# Nanobody variants against a bacterial acetyltransferase

The target is a bacterial acetyltransferase, possibly a single domain of it.

Target sequence: MISTHNNAKLIIGSNCGFSGTVIGCFSEIIIESNVKCGANTLITDGDWHFNDVRSSPPRPIYIEENVWIGVNVIVLKGVRIGRNSVIGAGSVVTKNIPSNVIAAGNPCRVIKKITHFDNA

Starting nanobody, numbered sequentially along the chain: QVQLQESGGGLVQPGGSLRLSCTASESISNLYYMGWYRQISGKERELVARILIKLDYTDYSDSVKGRFTITRDNTKNTVYLQMNSLKRGDTAVYYCNALRFGDSSEENIWGQGTQVTVSS

Predicted structure:
């Protein structure tokens, strides 16, 4: 399911795969080429309840090329996921993830570097 | 740090044309996006046009589609904004803008702005 608000920009590059992914775009989400997302993953750059005083403004999400996002991942507002990185299933991504890493957990953290994906 | 140098603003009559230039101090091939925002007096900055570098995709605001064209010259590290069929409502300070990613950081870079005035 894709939900976009007025003046929101959702841009998705070529050769991406989404298997039951929910995208909630309130400001800006840019997904580059060759990104794969597993089932039941949520990507959202906002809090969905913009009239609530506890809500804060949307912040853009940037997912770089050749990123692999597992099943049941949550990617929250303001996050950048660097190229070639892998996000383990069930993760909650609240902060930027560098390029060329495996990251997982809630909150999502870098587990190790990936040296074989440097050629992207 | 990347620096941006703008040129090409000025005074033009309605229906006229101008071409803005913006040169980066480093290769634009490494930027995430590069383009133009504008600030109409009394309003917030708004997107005009930008190039998403790795996607080679041009992103225009609705208000300028069909009239403005953004292009790039990688050999000169320069983007150009061709502005045709100018209207009085296009009067604004036009800012060159670029986004650059590091491993764990991001730089949102702005030029000093150039005035475009559409007046008879």
């Amino acid at each position: 399911m894709i939900s976009t608000h007025n003046n929101a920009k959702l841009i998705i590059g070529s050769n991406c795969g989404f298997s039951g992914t929910v995208i909630g775009c309130f400001s800006e989400i840019i997904i580059e080429s060759n990104v794969k997302c597993g089932a039941n993953t949520l990507i959202t750059d906002g809090d969905w309840h913009f009239n609530d005083v506890r809500s804060s403004p949307p912040r853009p999400i940037y997912i770089e090329e050749n990123v692999w996002i597992g099943v049941n991942v949550i990617v929250l507002k303001g996050v950048r996921i660097g190229r070639n990185s892998v996000i383990g299933a069930g993760s909650v991504v609240t902060k930027n993830i560098p390029s060329n890493v495996i990251a997982a957990g809630n909150p999502c953290r870098v587990i190790k570097k990936i040296t074989h994906f440097d050629n992207a | 740090q990347v620096q941006l140098q703008e040129s090409g603003g000025g005074l033009v009559q309605p229906g006229g044309s101008l071409r803005l230039s913006c040169t980066a101090s480093e290769s634009i091939s490494n930027l995430y996006y590069m383009g133009w925002y504008r600030q109409i007096s009394g309003k917030e900055r708004e997107l005009v046009a930008r190039i998403l570098i790795k996607l080679d995709y041009t992103d225009y605001s609705d208000s300028v589609k069909g009239r403005f064209t953004i292009t790039r010259d990688n050999t000169k590290n320069t983007v150009y904004l061709q502005m045709n069929s100018l209207k009085r409502g296009d009067t604004a300070v036009y800012y060159c803008n670029a986004l650059r990613f590091g491993d764990s950081s991001e730089e949102n870079i702005w030029g000093q702005g150039t005035q475009v005035t559409v007046s008879s």

All structures and outcomes here were computed rather than measured, and real binding may differ.

## 1. p.Tyr32Phe

The p.Tyr32Phe variant was predicted to bind far better than the starting design and became the incumbent. In CDR1, either ring lay against the target's Ile30, Glu32 and Tyr62, so the contacts did not explain the gain. Possibly the hydroxyl had been costly to bury on this partly hydrophobic patch.

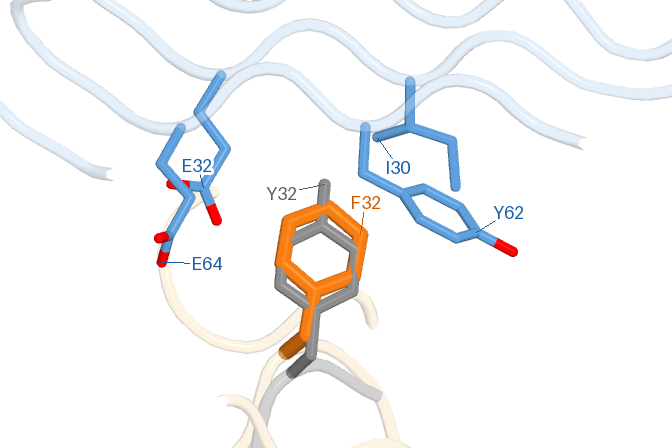
p.Tyr32Phe beside target Ile30, Glu32, Tyr62 and Glu64, with the old side chain gray, the new orange and target residues blue. In every panel, a dashed line is a polar contact in that particular model; some don't hold up in repeat predictions, and the text doesn't count them.

## 2. p.Ser104Arg

In the modelled complex, p.Ser104Arg bound about as favorably as the incumbent, which stayed. Neither side chain at this CDR3 position made a lasting contact with the target, although the binder's Tyr33 now rested on target Tyr62.

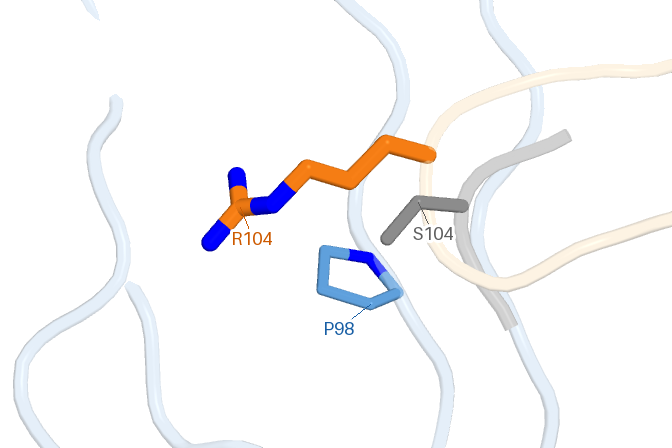
p.Ser104Arg with target Pro98.

## 3. p.Phe101Tyr

The p.Phe101Tyr mutation was a predicted setback. In CDR3, Phe101 had nestled against the target's Tyr62, Glu64 and Arg80. Tyrosine kept Glu64 but exchanged the others for Glu32, to which it hydrogen-bonded. The binder's Gly102 also lost its backbone hydrogen bond to target Arg80. The new polar contact apparently could not repay those losses.

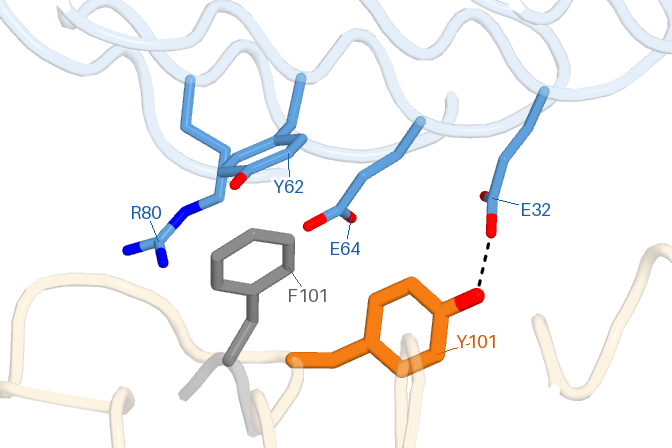
p.Phe101Tyr with target Glu32, Tyr62, Glu64 and Arg80.

## 4. p.Leu55Val/p.Ser105Glu

The p.Leu55Val/p.Ser105Glu variant was expected to be a far worse binder than the incumbent. In CDR2, Leu55 had touched the target's Gly13 and Glu32, whereas valine met Ile11 and Ile30 in a shifted pose. In CDR3, Ser105 had only grazed target Arg80, and glutamate formed a salt bridge with target Lys95. This variant alone could not apportion the loss.

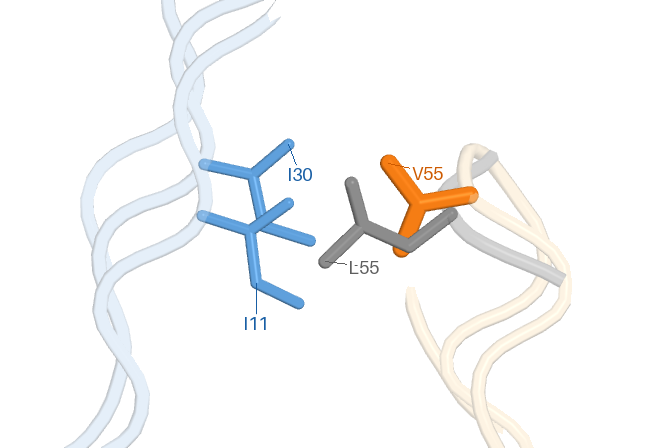
p.Leu55Val with target Ile11 and Ile30, the old binder superposed on the new pose.

## 5. p.Leu52Arg

In the model, p.Leu52Arg bound far less favorably than the incumbent. Leu52 in CDR2 had covered the target's Ile11 and Ile30, and with arginine the nanobody could not be placed reliably. A long, charged side chain probably suited these two hydrophobic residues poorly.

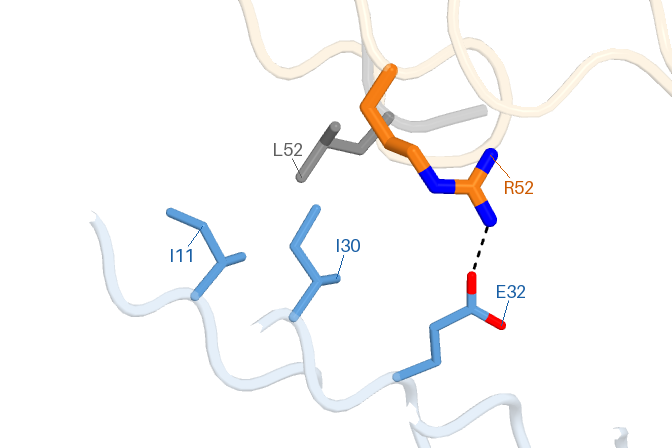
p.Leu52Arg with target Ile11, Ile30 and Glu32.

## 6. p.Leu52Glu/p.Ser104Ala

The p.Leu52Glu/p.Ser104Ala pair was a large predicted setback. The binder's Glu52 left the two isoleucines and lay against target Glu32, bringing negative charges together, and the pose moved. Ala104, like serine, made no persistent contact. Position 52 was the likelier culprit, suggesting that neither charge could replace leucine's hydrophobic packing.

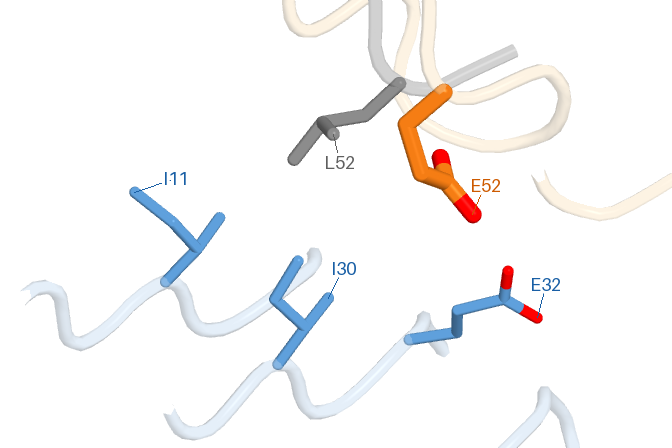
p.Leu52Glu with target Ile11, Ile30 and Glu32.

## 7. p.Arg50Val/p.Ser104Gly

The p.Arg50Val/p.Ser104Gly variant was predicted to be a much poorer binder than the incumbent, with no dependable pose. Arg50 in CDR2 had formed a salt bridge with target Glu28, which valine cannot do. Ser104 had no stable contact to lose, although glycine might have loosened its loop.

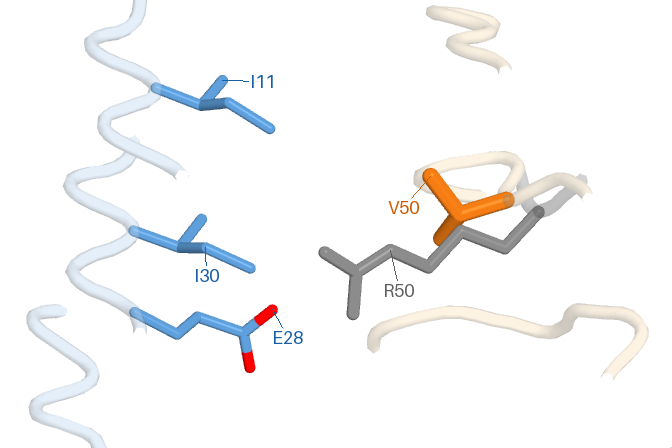
p.Arg50Val with target Ile11, Glu28 and Ile30, the variant superposed on the earlier design's pose.

## 8. p.Asp59Trp/p.Leu99Phe

In the computed complex, p.Asp59Trp/p.Leu99Phe bound much less favorably than the incumbent. At position 59 in CDR2, tryptophan lay against the target's Lys9 and Glu28 but gave up aspartate's salt bridge to Lys9. At position 99 in CDR3, phenylalanine met target Pro60, whereas leucine had met Tyr62. The pose shifted, and either the lost charge or the added bulk could have been responsible.

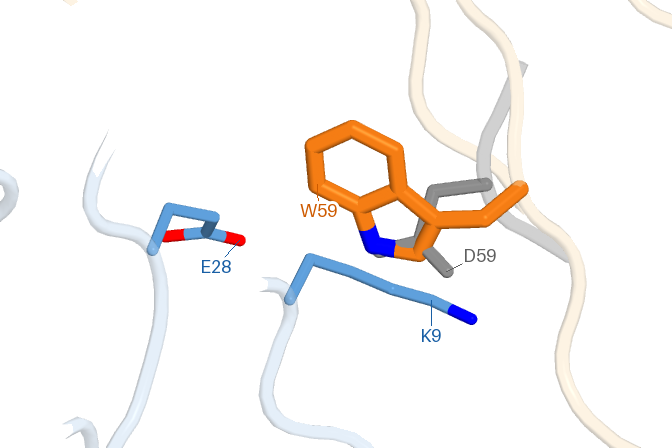
p.Asp59Trp with target Lys9 and Glu28, the old binder superposed on the new pose.

## 9. p.Arg50Gln

On its own, p.Arg50Gln was a major predicted setback, leaving the nanobody's placement uncertain. Glutamine is polar but neutral and cannot reproduce the salt bridge to target Glu28. Together with the valine result, this suggested that arginine's charge and reach anchored the complex.

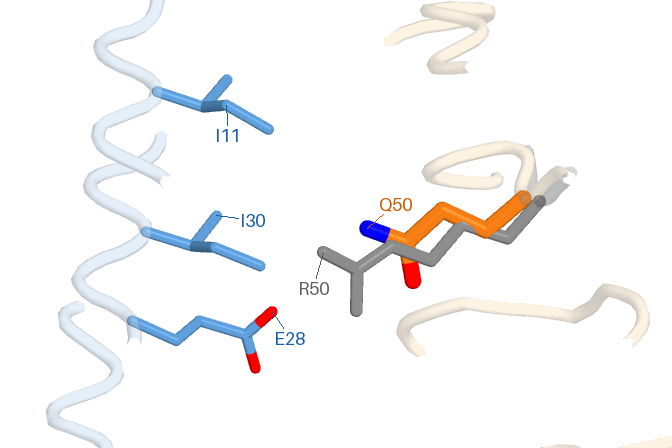
p.Arg50Gln with target Ile11, Glu28 and Ile30, the variant superposed on the earlier design's pose.

## 10. p.Leu99Gly

The p.Leu99Gly variant was modelled as a far weaker binder than the incumbent. Removing the side chain abolished its packing on target Tyr62, and the bond from the binder's Gly102 to target Arg80 disappeared too. Leucine probably both covered the aromatic ring and steadied CDR3.

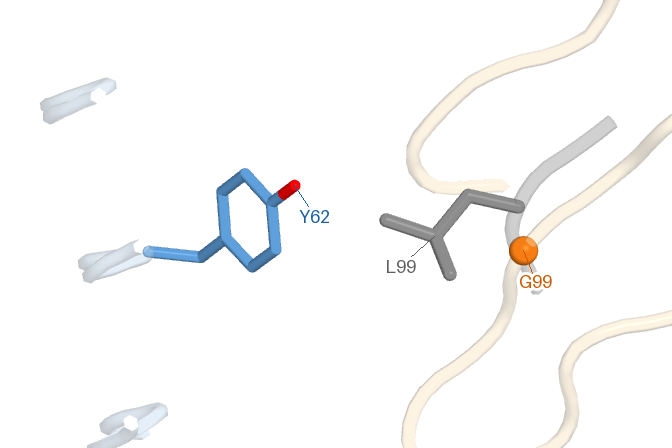
p.Leu99Gly with target Tyr62.

## 11. p.Ser104Phe

In the model, p.Ser104Phe bound about as well as the incumbent and was not kept. Phenylalanine reached target Pro98, where serine had held no steady contact, but this evidently added little. As with arginine, the position appeared tolerant.

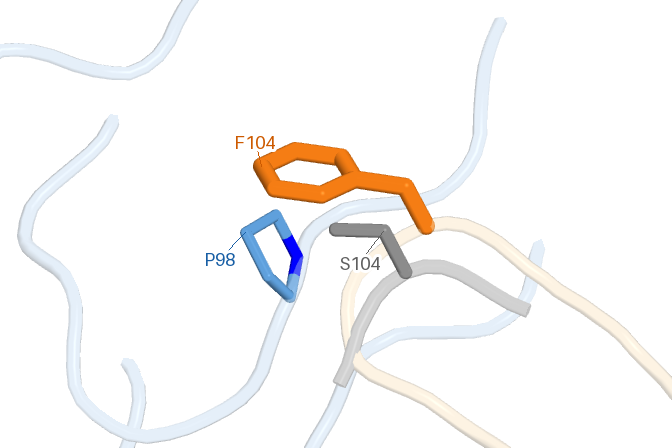
p.Ser104Phe with target Pro98.

## 12. p.Phe101Glu

The prediction for p.Phe101Glu was a setback. Glutamate still touched target Glu64, but lost the ring's contacts with Tyr62 and Arg80 and placed its charge near the acidic Glu32 and Glu64. Tyrosine had lost the same two contacts, so that packing probably mattered, with repulsion an added cost here.

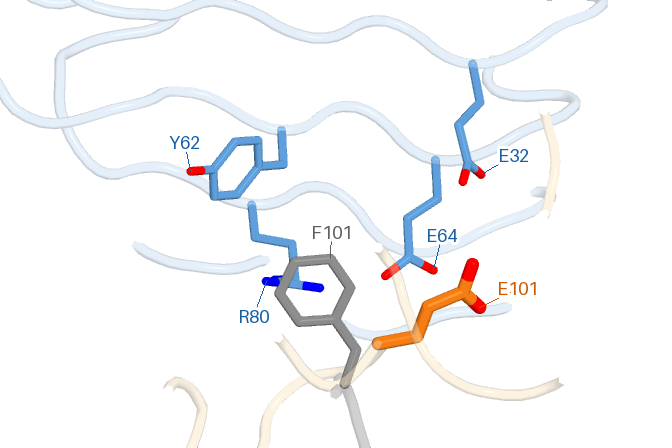
p.Phe101Glu with target Glu32, Tyr62, Glu64 and Arg80.

## 13. p.Phe32Thr/p.Tyr33Gly

The p.Phe32Thr/p.Tyr33Gly variant was expected to bind far worse than the incumbent. Threonine retained only target Tyr62, losing Ile30 and Glu32. Tyr33 had brushed the target's Glu28, Ile30 and Tyr62, whereas glycine made no lasting contact. Removing both CDR1 rings presumably left this patch poorly covered, though their shares could not be separated.

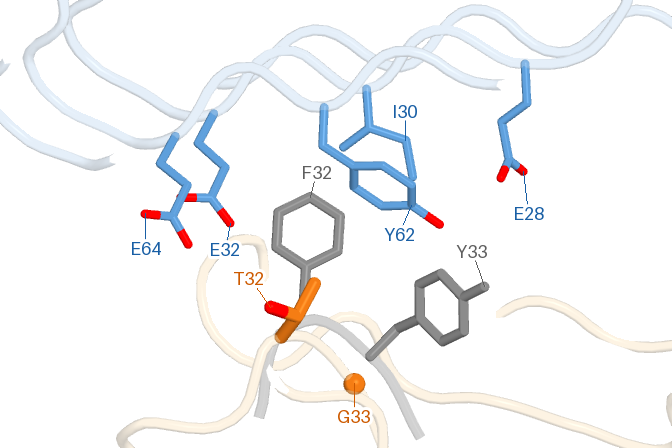
p.Phe32Thr/p.Tyr33Gly with target Glu28, Ile30, Glu32, Tyr62 and Glu64.

## 14. p.Leu55Val

In the modelled complex, p.Leu55Val alone bound far less favorably than the incumbent. As in variant 4, contact moved from the target's Gly13 and Glu32 to Ile11 and Ile30, the pose shifted, and the binder's Leu52 lost target Ile11. Valine therefore sufficed for a large loss without Glu105, perhaps because its shorter, β-branched side chain could not fill leucine's place.

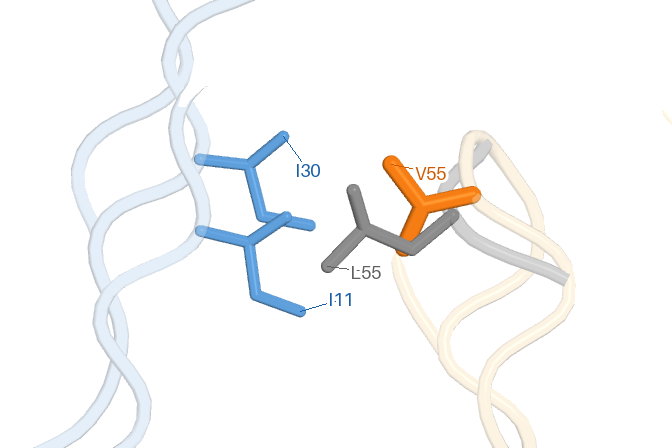
p.Leu55Val with target Ile11 and Ile30, the old binder superposed on the new pose.

## 15. p.Lys54Arg/p.Asp103Glu

The p.Lys54Arg/p.Asp103Glu pair was a predicted improvement and became the incumbent. In CDR2, Lys54 had rested on target Glu32. Arginine, with its broad guanidinium group, formed salt bridges to Glu32, Glu64 and Glu65, despite lying near the target's positive Arg83. In CDR3, Asp103 had only skimmed the target, whereas Glu103 made hydrogen bonds involving backbone atoms with target Arg80 and Ser99. Either mutation, or both, could have supplied the gain.

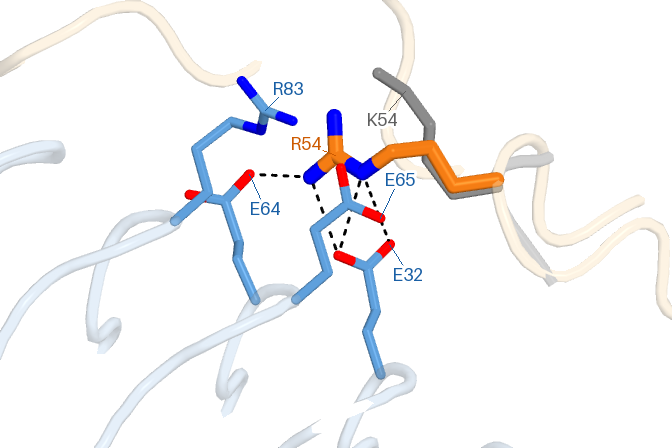
p.Lys54Arg with target Glu32, Glu64, Glu65 and Arg83.

## 16. p.Phe32Tyr/p.Glu103Asp

The p.Phe32Tyr/p.Glu103Asp variant was predicted to be a far worse binder than the incumbent. Tyr32 kept phenylalanine's target neighbors, while Asp103 lost the hydrogen bonds to target Arg80 and Ser99, and the binder's Tyr33 slipped off target Tyr62. Variant 1 suggested that the hydroxyl accounted for part of the loss, but neither reversion was isolated here.

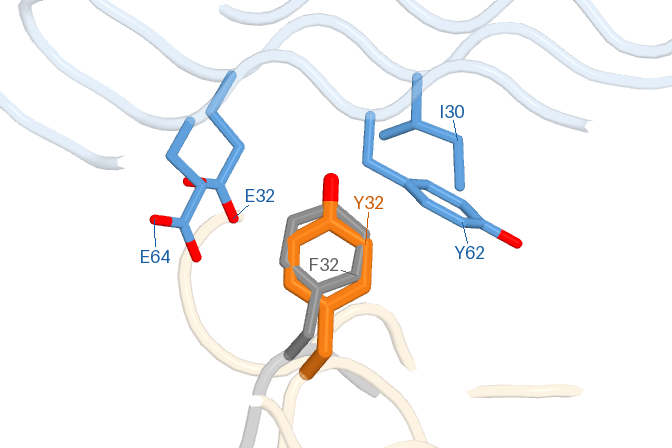
p.Phe32Tyr with target Ile30, Glu32, Tyr62 and Glu64.

## What the target wants

The best design carried p.Tyr32Phe/p.Lys54Arg/p.Asp103Glu. It was predicted to bind far better than the start, through a confidently modelled interface.

Final sequence: QVQLQESGGGLVQPGGSLRLSCTASESISNLFYMGWYRQISGKERELVARILIRLDYTDYSDSVKGRFTITRDNTKNTVYLQMNSLKRGDTAVYYCNALRFGESSEENIWGQGTQVTVSS

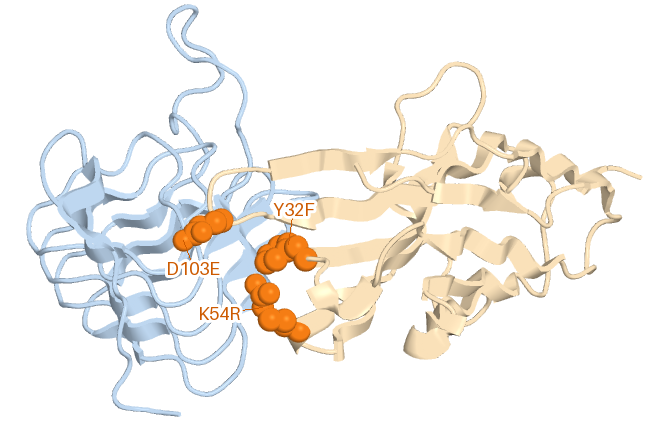
The final complex, with the target pale blue, the binder pale orange and side chains differing from the start as orange spheres.

The predictions favored hydrophobic cover for the target's Ile11, Ile30 and Tyr62, supplied by the binder's Phe32, Leu52, Leu99 and Phe101, with Leu55 apparently helping to hold the pose. Around this core they favored complementary charges: the binder's Arg50 against target Glu28 and, on evidence from paired mutations, Asp59 against Lys9 and Arg54 against Glu32, Glu64 and Glu65. The binder's Gly102 and Glu103 added hydrogen bonds at target Arg80, while position 104 accepted quite different side chains without benefit.

The models argued against a ring hydroxyl at binder positions 32 or 101, charge at 52, an acid at 101, neutral replacements for Arg50, and shortening Leu55 or Leu99.